The binder covered a mostly helical surface of a DUF86 domain-containing protein from Caulobacter, where a strip of nonpolar side chains ran between an aspartate-rich loop and an arginine. Computation, not experiment, decided whether an edit strengthened binding, weakened it or left it alone, and the structures were computed too.

Target sequence: MSKTSRDAAARLGDIEKAIQRIRLYPAGLDADGLEASFMAFDAVLMNIQVIGESVSKLPDSLKAVVDPAPPWTQIVAVRNLVSHGYPDVDPDVIWTIVTTRLEDLEVAVDQMSRALATR

Starting minibinder, 82 residues: LSGGSNDEVFAILLVILLAISIMLNKLIRRGKATEAEKKELDEIIKEAKKDIDALENEEDPEAVKKNTEKLRRKFEAFKASQ

This is the structural model for those sequences.
């Protein structure tokens, strides 16, 4: 496996782990509970940043195998806003993002991982 | 049920909503927001939430797309005035 393929595999692993953590940390909470749990909220924000950073570093050729494509530009934009906007990040908006957008990303990561395994 | 273009509009709305809410919270925390500025950002936030609700209910996606572009332009104008 080439250096480029090892780097991409590591980034996909980082995304998978971050998705698992975002689902784990606020488990059993609702939007109000996430807002009240500073530790869970900060952990979610950290993992959103891991996702956005990892996505920005994936090769375009690998992202191109994903069908349907998630909105890659918007995923990276969320990371940038969280990174530069802390501590002013709105928990209600973060709750909406993590409850509506992670599933499609998880499917995309699976497609990219399968593509790497066949190379 | 969500299609590719509706998914993209939804993602754009979420980014706009996040950016506006960050700016509003920052202005409030620093004590620099006029009542007019708070009201303007609150109106944009409310309209963005309506567009999200409309997309989730699959109501007139072309009208939602047009309103989303209008909200984006309003927010860019607000930022430029800062």
């Amino acid at each position: 496996m080439s250096k480029t393929s090892r780097d991409a595999a590591a980034r996909l692993g980082d995304i998978e782990k971050a998705i698992q953590r975002i689902r784990l940390y606020p488990a059993g909470l609702d939007a109000d509970g996430l807002e009240a749990s500073f530790m869970a909220f900060d952990a979610v924000l950290m993992n959103i940043q891991v996702i956005g950073e990892s996505v920005s570093k994936l090769p375009d050729s690998l992202k191109a195998v994903v069908d349907p494509a998630p909105p890659w530009t918007q995923i990276v934009a969320v990371r940038n806003l969280v990174s530069h906007g802390y501590p002013d990040v709105d928990p209600d908006v973060i709750w909406t993002i993590v409850t509506t957008r992670l599933e499609d990303l998880e499917v995309a990561v699976d497609q990219m991982s399968r593509a790497l395994a066949t190379r | 049920l969500s299609g590719g273009s509706n998914d993209e509009v939804f993602a754009i709305l979420l980014v706009i909503l996040l950016a506006i809410s960050i700016m509003l919270n920052k202005l409030i925390r620093r004590g620099k927001a006029t009542e007019a500025e708070k009201k303007e950002l609150d109106e944009i936030i409310k309209e963005a939430k309506k567009d999200i609700d409309a997309l989730e209910n699959e109501e007139d996606p072309e009208a939602v797309k047009k309103n989303t572009e209008k909200l984006r332009r309003k927010f860019e104008a607000f930022k430029a005035s800062q």

The binder's first helix lay along this strip, with D7 paired to target R101 at one end and R29 to target D88 at the other. Each step made two edits to the incumbent, the best binder so far, and they were kept only if the variant ranked better.

Step 1 combined F10Y with L18G. F10 had rested against target T100, and L18 among target V78, L81 and V93. Predicted affinity decreased sharply, and no reliable binding mode emerged. Glycine probably emptied the middle of the nonpolar interface and loosened the helix, although the tyrosine's effect was not separated.

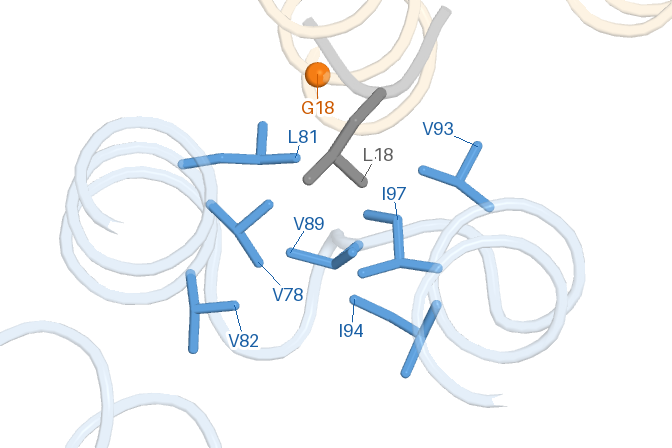
L18G near target V78, L81 and V93, with the old side chain gray, the new one orange and target residues blue. Throughout, dashed lines are the polar contacts of just the one model drawn; only those that persist from model to model count as bonds in the text.

Step 2 made A19W and S21W, replacing small residues that touched target L81 and D90, respectively. The variant ranked far worse. It could not be placed on the target with confidence, suggesting that at least one site lacked room for an indole ring.

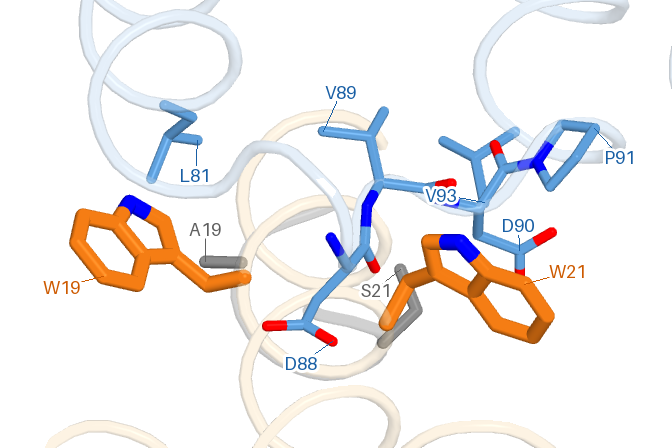
A19W and S21W overlaid on the earlier pose, near target L81 and D90.

Step 3 introduced K26R and N67L. K26 had leaned on target D88, while N67, in the third helix, had no lasting contact. Predicted binding was improved, and this design became the incumbent. R26 formed a salt bridge with target D88 and a hydrogen bond to the backbone of target H84, a double role suited to arginine's broad guanidinium group. L67 settled against target D92, V93 and T96, and binder K70 paired with that aspartate, while binder L17 lost target V93. Either edit could have supplied the gain.

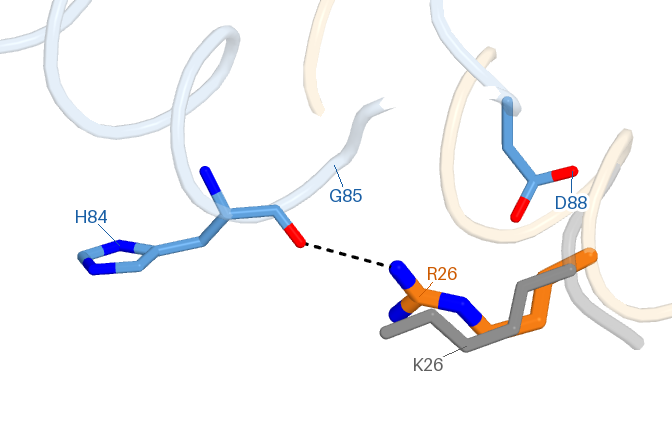
K26R beside target H84, G85 and D88.

In step 4, E40K altered a second-helix residue with no target partner, and K74R a lysine salt-bridged to target D90. The pair was computed to be strongly unfavorable. Neither new residue held the target, and binder L67 lost its contacts as L17 regained target V93. The third helix seemed to have disengaged, through either arginine's different geometry or the charge reversal.

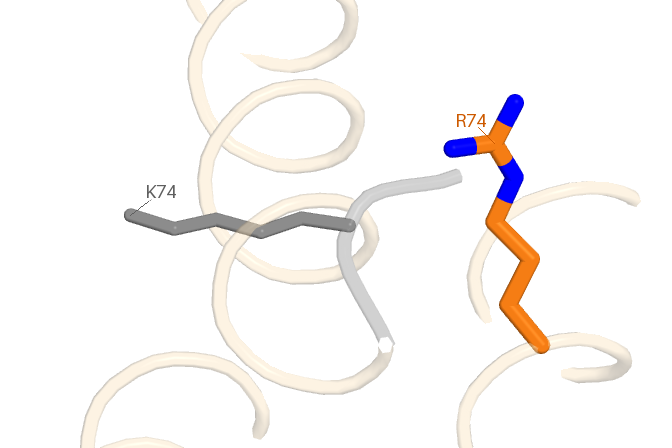
K74R, with the old binder overlaid on the new pose.

Step 5 paired D7E with T68R. D7 had formed a salt bridge with target R101 close to the like-charged target D104, whereas T68 had no steady partner. The variant ranked worse. E7 kept both relationships and R68 gained none, so the contacts did not explain the decline.

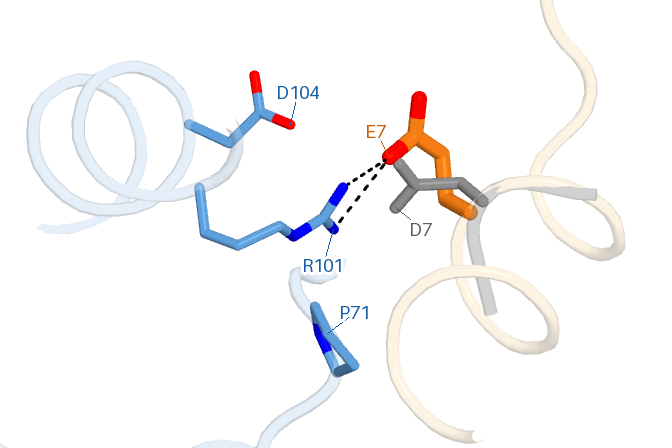
D7E near target P71, R101 and D104.

Step 6 made L18F and I22Q. L18 had contacted target V78, L81 and V93, and I22 target L81, G85, D88 and V89. By the model, the variant was much less likely to bind, and its placement was uncertain. A rigid ring may have crowded the leucine's site, and a polar amide may have suited the isoleucine's poorly.

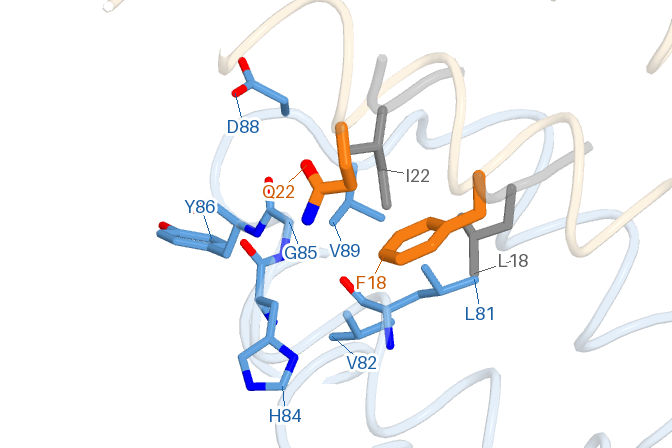
L18F and I22Q overlaid on the earlier pose, near target L81, G85 and V89.

In step 7, L18V changed the same central leucine, and R29V the arginine paired with target D88. Predicted binding was greatly reduced, with no dependable complex. Valine is shorter than leucine and less comfortable in helices, so weaker packing, a less stable helix and the missing charge were all plausible causes.

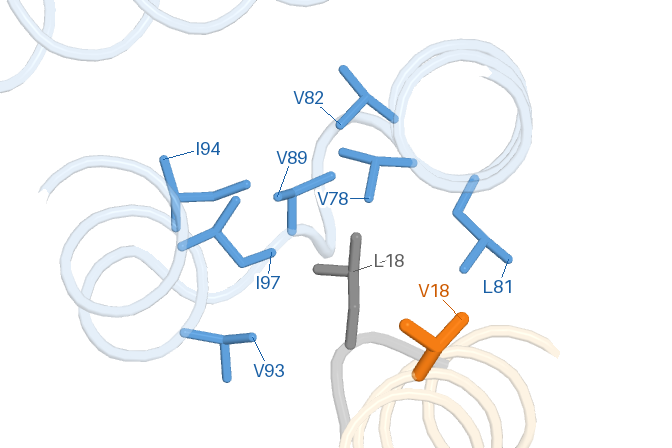
L18V overlaid on the earlier pose, near target V78, L81 and V93.

Step 8 introduced S21D and R29P at residues that met target D90 and D88, respectively. The design ranked far worse and had no well-defined position on the target. The acidic loop probably repelled the added carboxylate, while proline removed a complementary charge and may have distorted the helix.

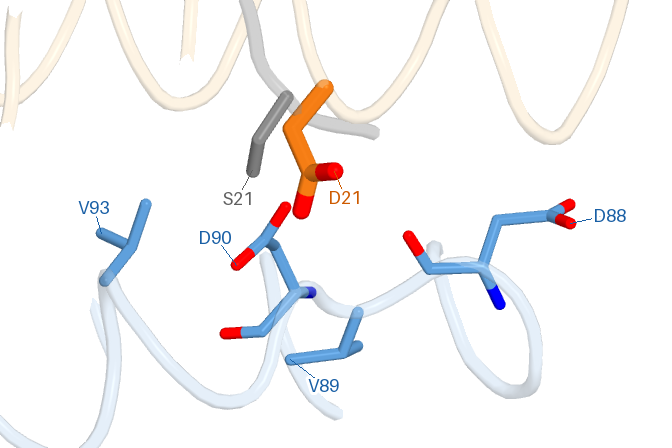
S21D overlaid on the earlier pose, near target D88 and D90.

Step 9 combined D7Y, at the partner of target R101, with L67F, at the leucine lying against target D92, V93 and T96. Predicted affinity decreased. Y7 only grazed target R101, and F67 touched target D90, D92 and V93. Losing the salt bridge was a likely cost, though the altered third-helix packing may also have mattered.

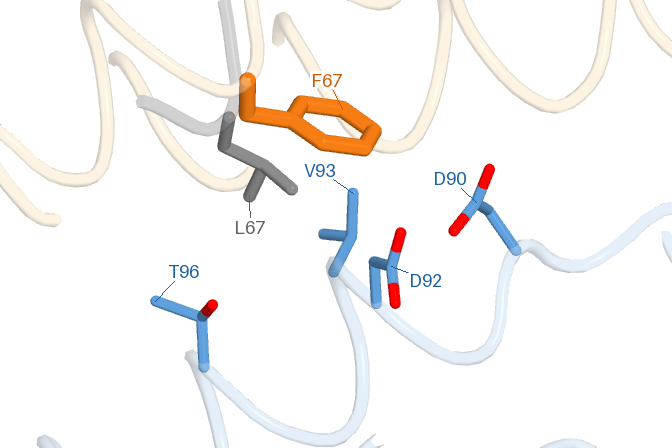
L67F beside target D90, D92, V93 and T96.

Step 10 made D7G and L18A, changing the aspartate paired with target R101 and the leucine among target V78, L81 and V93. The edits were computed to be unfavorable. G7 made a backbone hydrogen bond to target R101, and A18 just brushed target L81 and V93. The complex persisted, but presumably paid for the lost charge pair and thinner packing.

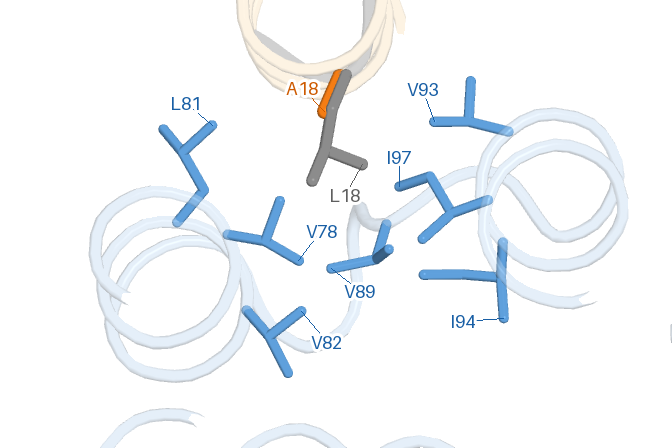
L18A near target V78, L81 and V93.

Step 11 brought in L14E and A63R. L14 had nestled against target T96, I97 and R101, and A63 had lightly touched target T96. Predicted affinity decreased steeply, leaving no trustworthy binding mode. Burying a carboxylate probably cost more than the nearby target arginine could repay, though a contribution from A63R was not excluded.

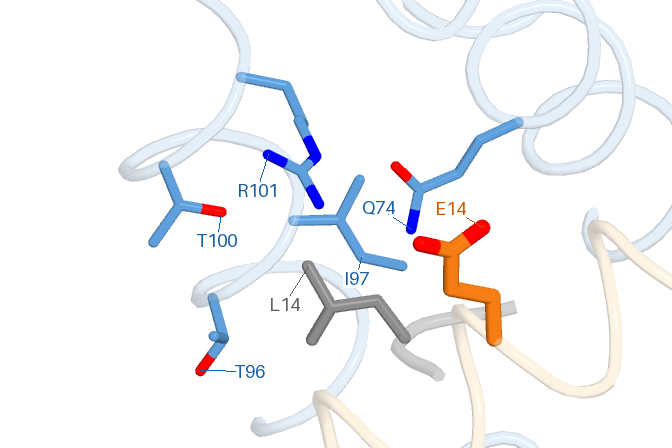
L14E near target T96, I97 and R101.

In step 12, A63Y replaced the alanine bordering target T96, and K70M the lysine paired with target D92. The variant ranked far worse. Neither new side chain engaged the target, binder L67 lost its contacts, and L17 returned to target V93. The salt bridge may have helped hold the third helix in place.

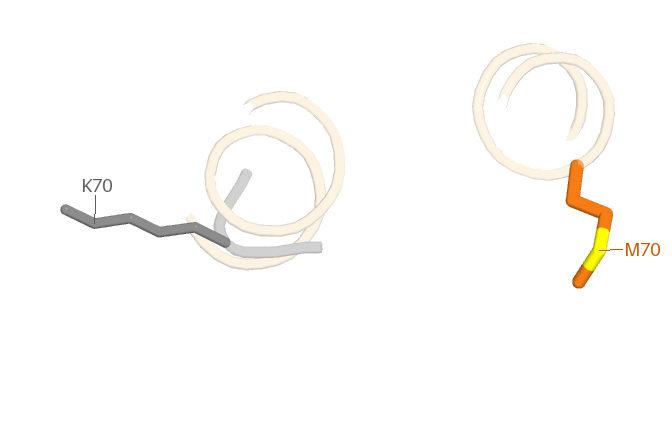
K70M, with the old binder overlaid on the new pose.

Step 13 made A63S and L67M, where the alanine had skimmed target T96 and the leucine had covered target D92, V93 and T96. Predicted binding was reduced. Both positions lost contact, the bridge from binder K70 to target D92 disappeared, and L17 regained target V93. Flexible methionine may have seated less firmly than branched leucine.

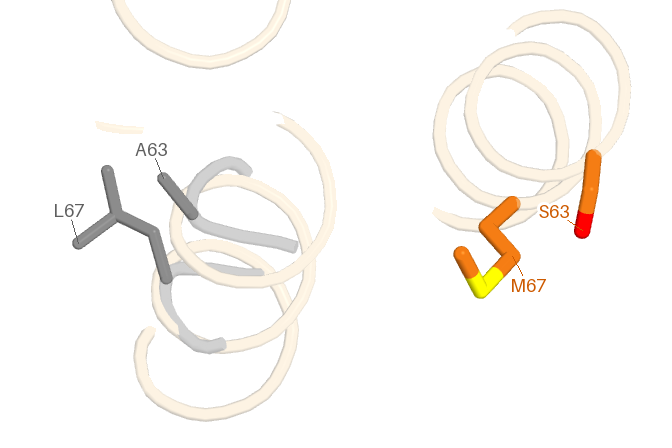
A63S and L67M, with the old binder overlaid on the new pose.

Step 14 edited the same two neighbors of target T96, as A63E and L67K. The model judged this design less likely to bind. The contacts changed just as in step 13, which suggested loss of the leucine's fit more than a specific effect of the charges.

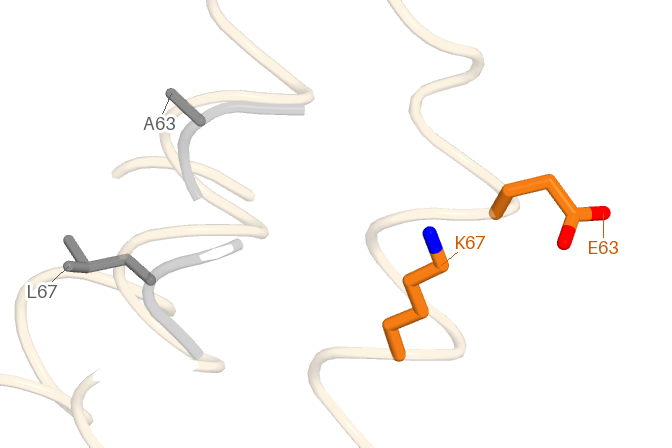
A63E and L67K, with the old binder overlaid on the new pose.

Step 15 paired F10W with L67Q. In the incumbent, F10 touched target T100 and R101, and L67 target D92, V93 and T96. The combination was computed to be highly unfavorable. W10 kept its neighbors and L17 recovered target V93, but Q67 was unengaged, and the salt bridges from D7 to target R101 and K70 to target D92 were gone. The larger ring may have disturbed the arginine while glutamine released the third helix.

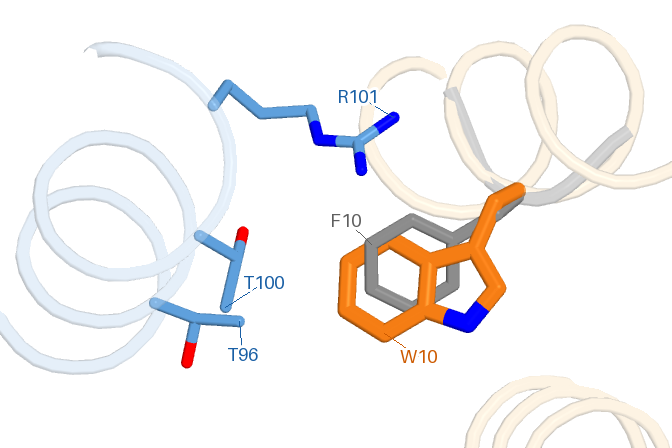
F10W beside target T96, T100 and R101.

Step 16 introduced G4L, in the N-terminal loop, and I20A, in the first helix. Neither original residue had a steady target contact. Predicted affinity increased, and the variant became the incumbent. The new residues also stayed off the target, but binder L17 regained target V93 while L67 lost its contacts, showing that the L67 packing was dispensable in this design. A shift within the helical bundle was possible, but the contacts did not establish the cause.

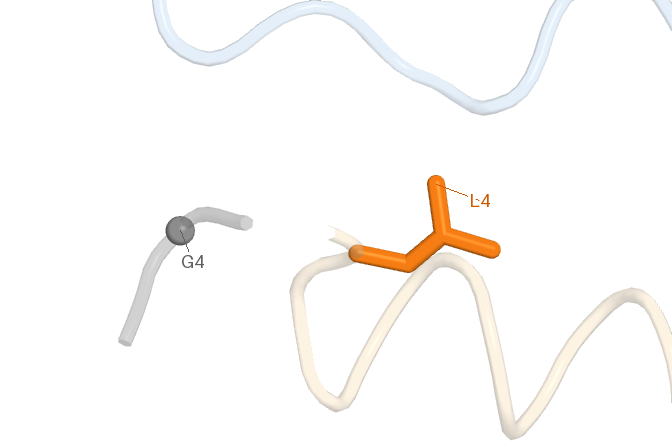
G4L, with the old binder overlaid on the new pose.

Step 17 made K50E and D53N at second-helix positions without target partners. Predicted binding was essentially unchanged, and the incumbent stayed. The replacements likewise made no contact, which probably explained the tolerance.

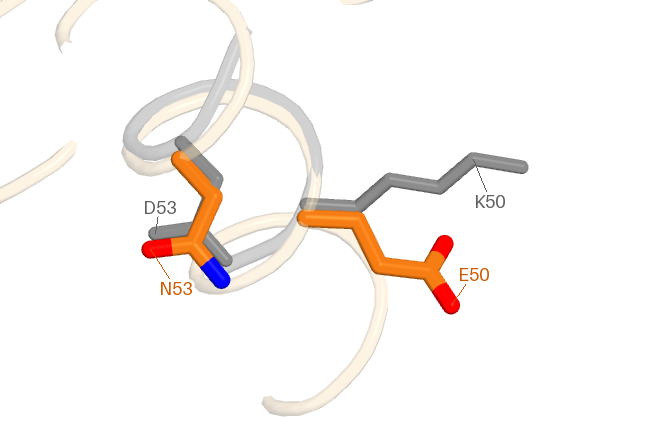
K50E and D53N in the binder.

Step 18 combined D42E and A63K, at residues that did not engage the target in the incumbent. The variant ranked about the same and was not adopted. Neither new side chain found a partner, so position 63 appeared able to accept a long, charged residue in this setting.

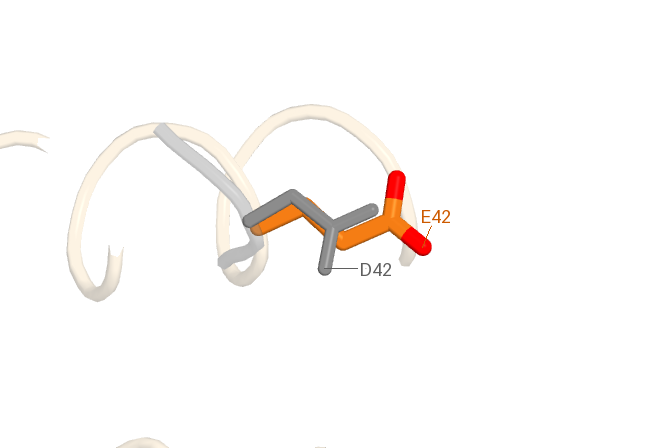
D42E in the binder.

The best design came from step 16 and carried G4L, I20A, K26R and N67L. It ranked far better than the start, with a confidently predicted interface.

Final sequence: LSGLSNDEVFAILLVILLAASIMLNRLIRRGKATEAEKKELDEIIKEAKKDIDALENEEDPEAVKKLTEKLRRKFEAFKASQ

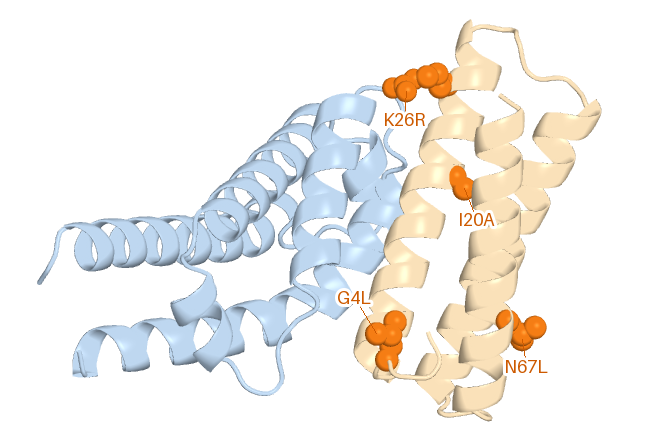
The final complex, with the target pale blue, the binder pale orange and side chains that differ from the start as orange spheres.

Overall, the predictions favored an interface carried by the binder's first helix. Its core was aliphatic, with L14 against target I97, L18 among target V78, L81 and V93, and I22 against target L81 and V89, flanked by binder F10, A11, I12, V15 and L17. They favored small residues at binder positions 19 and 21 and complementary charges at the ends: D7 for target R101, and R26 and R29 for target D88, whose backbone also bonded to binder N25. Because edits came in pairs, these individual preferences remained inferences. The predictions disfavored variants that resized binder L18, made the core polar, put acid or proline beside the target's acidic loop, or replaced binder L67, K70 or K74 while these touched the target.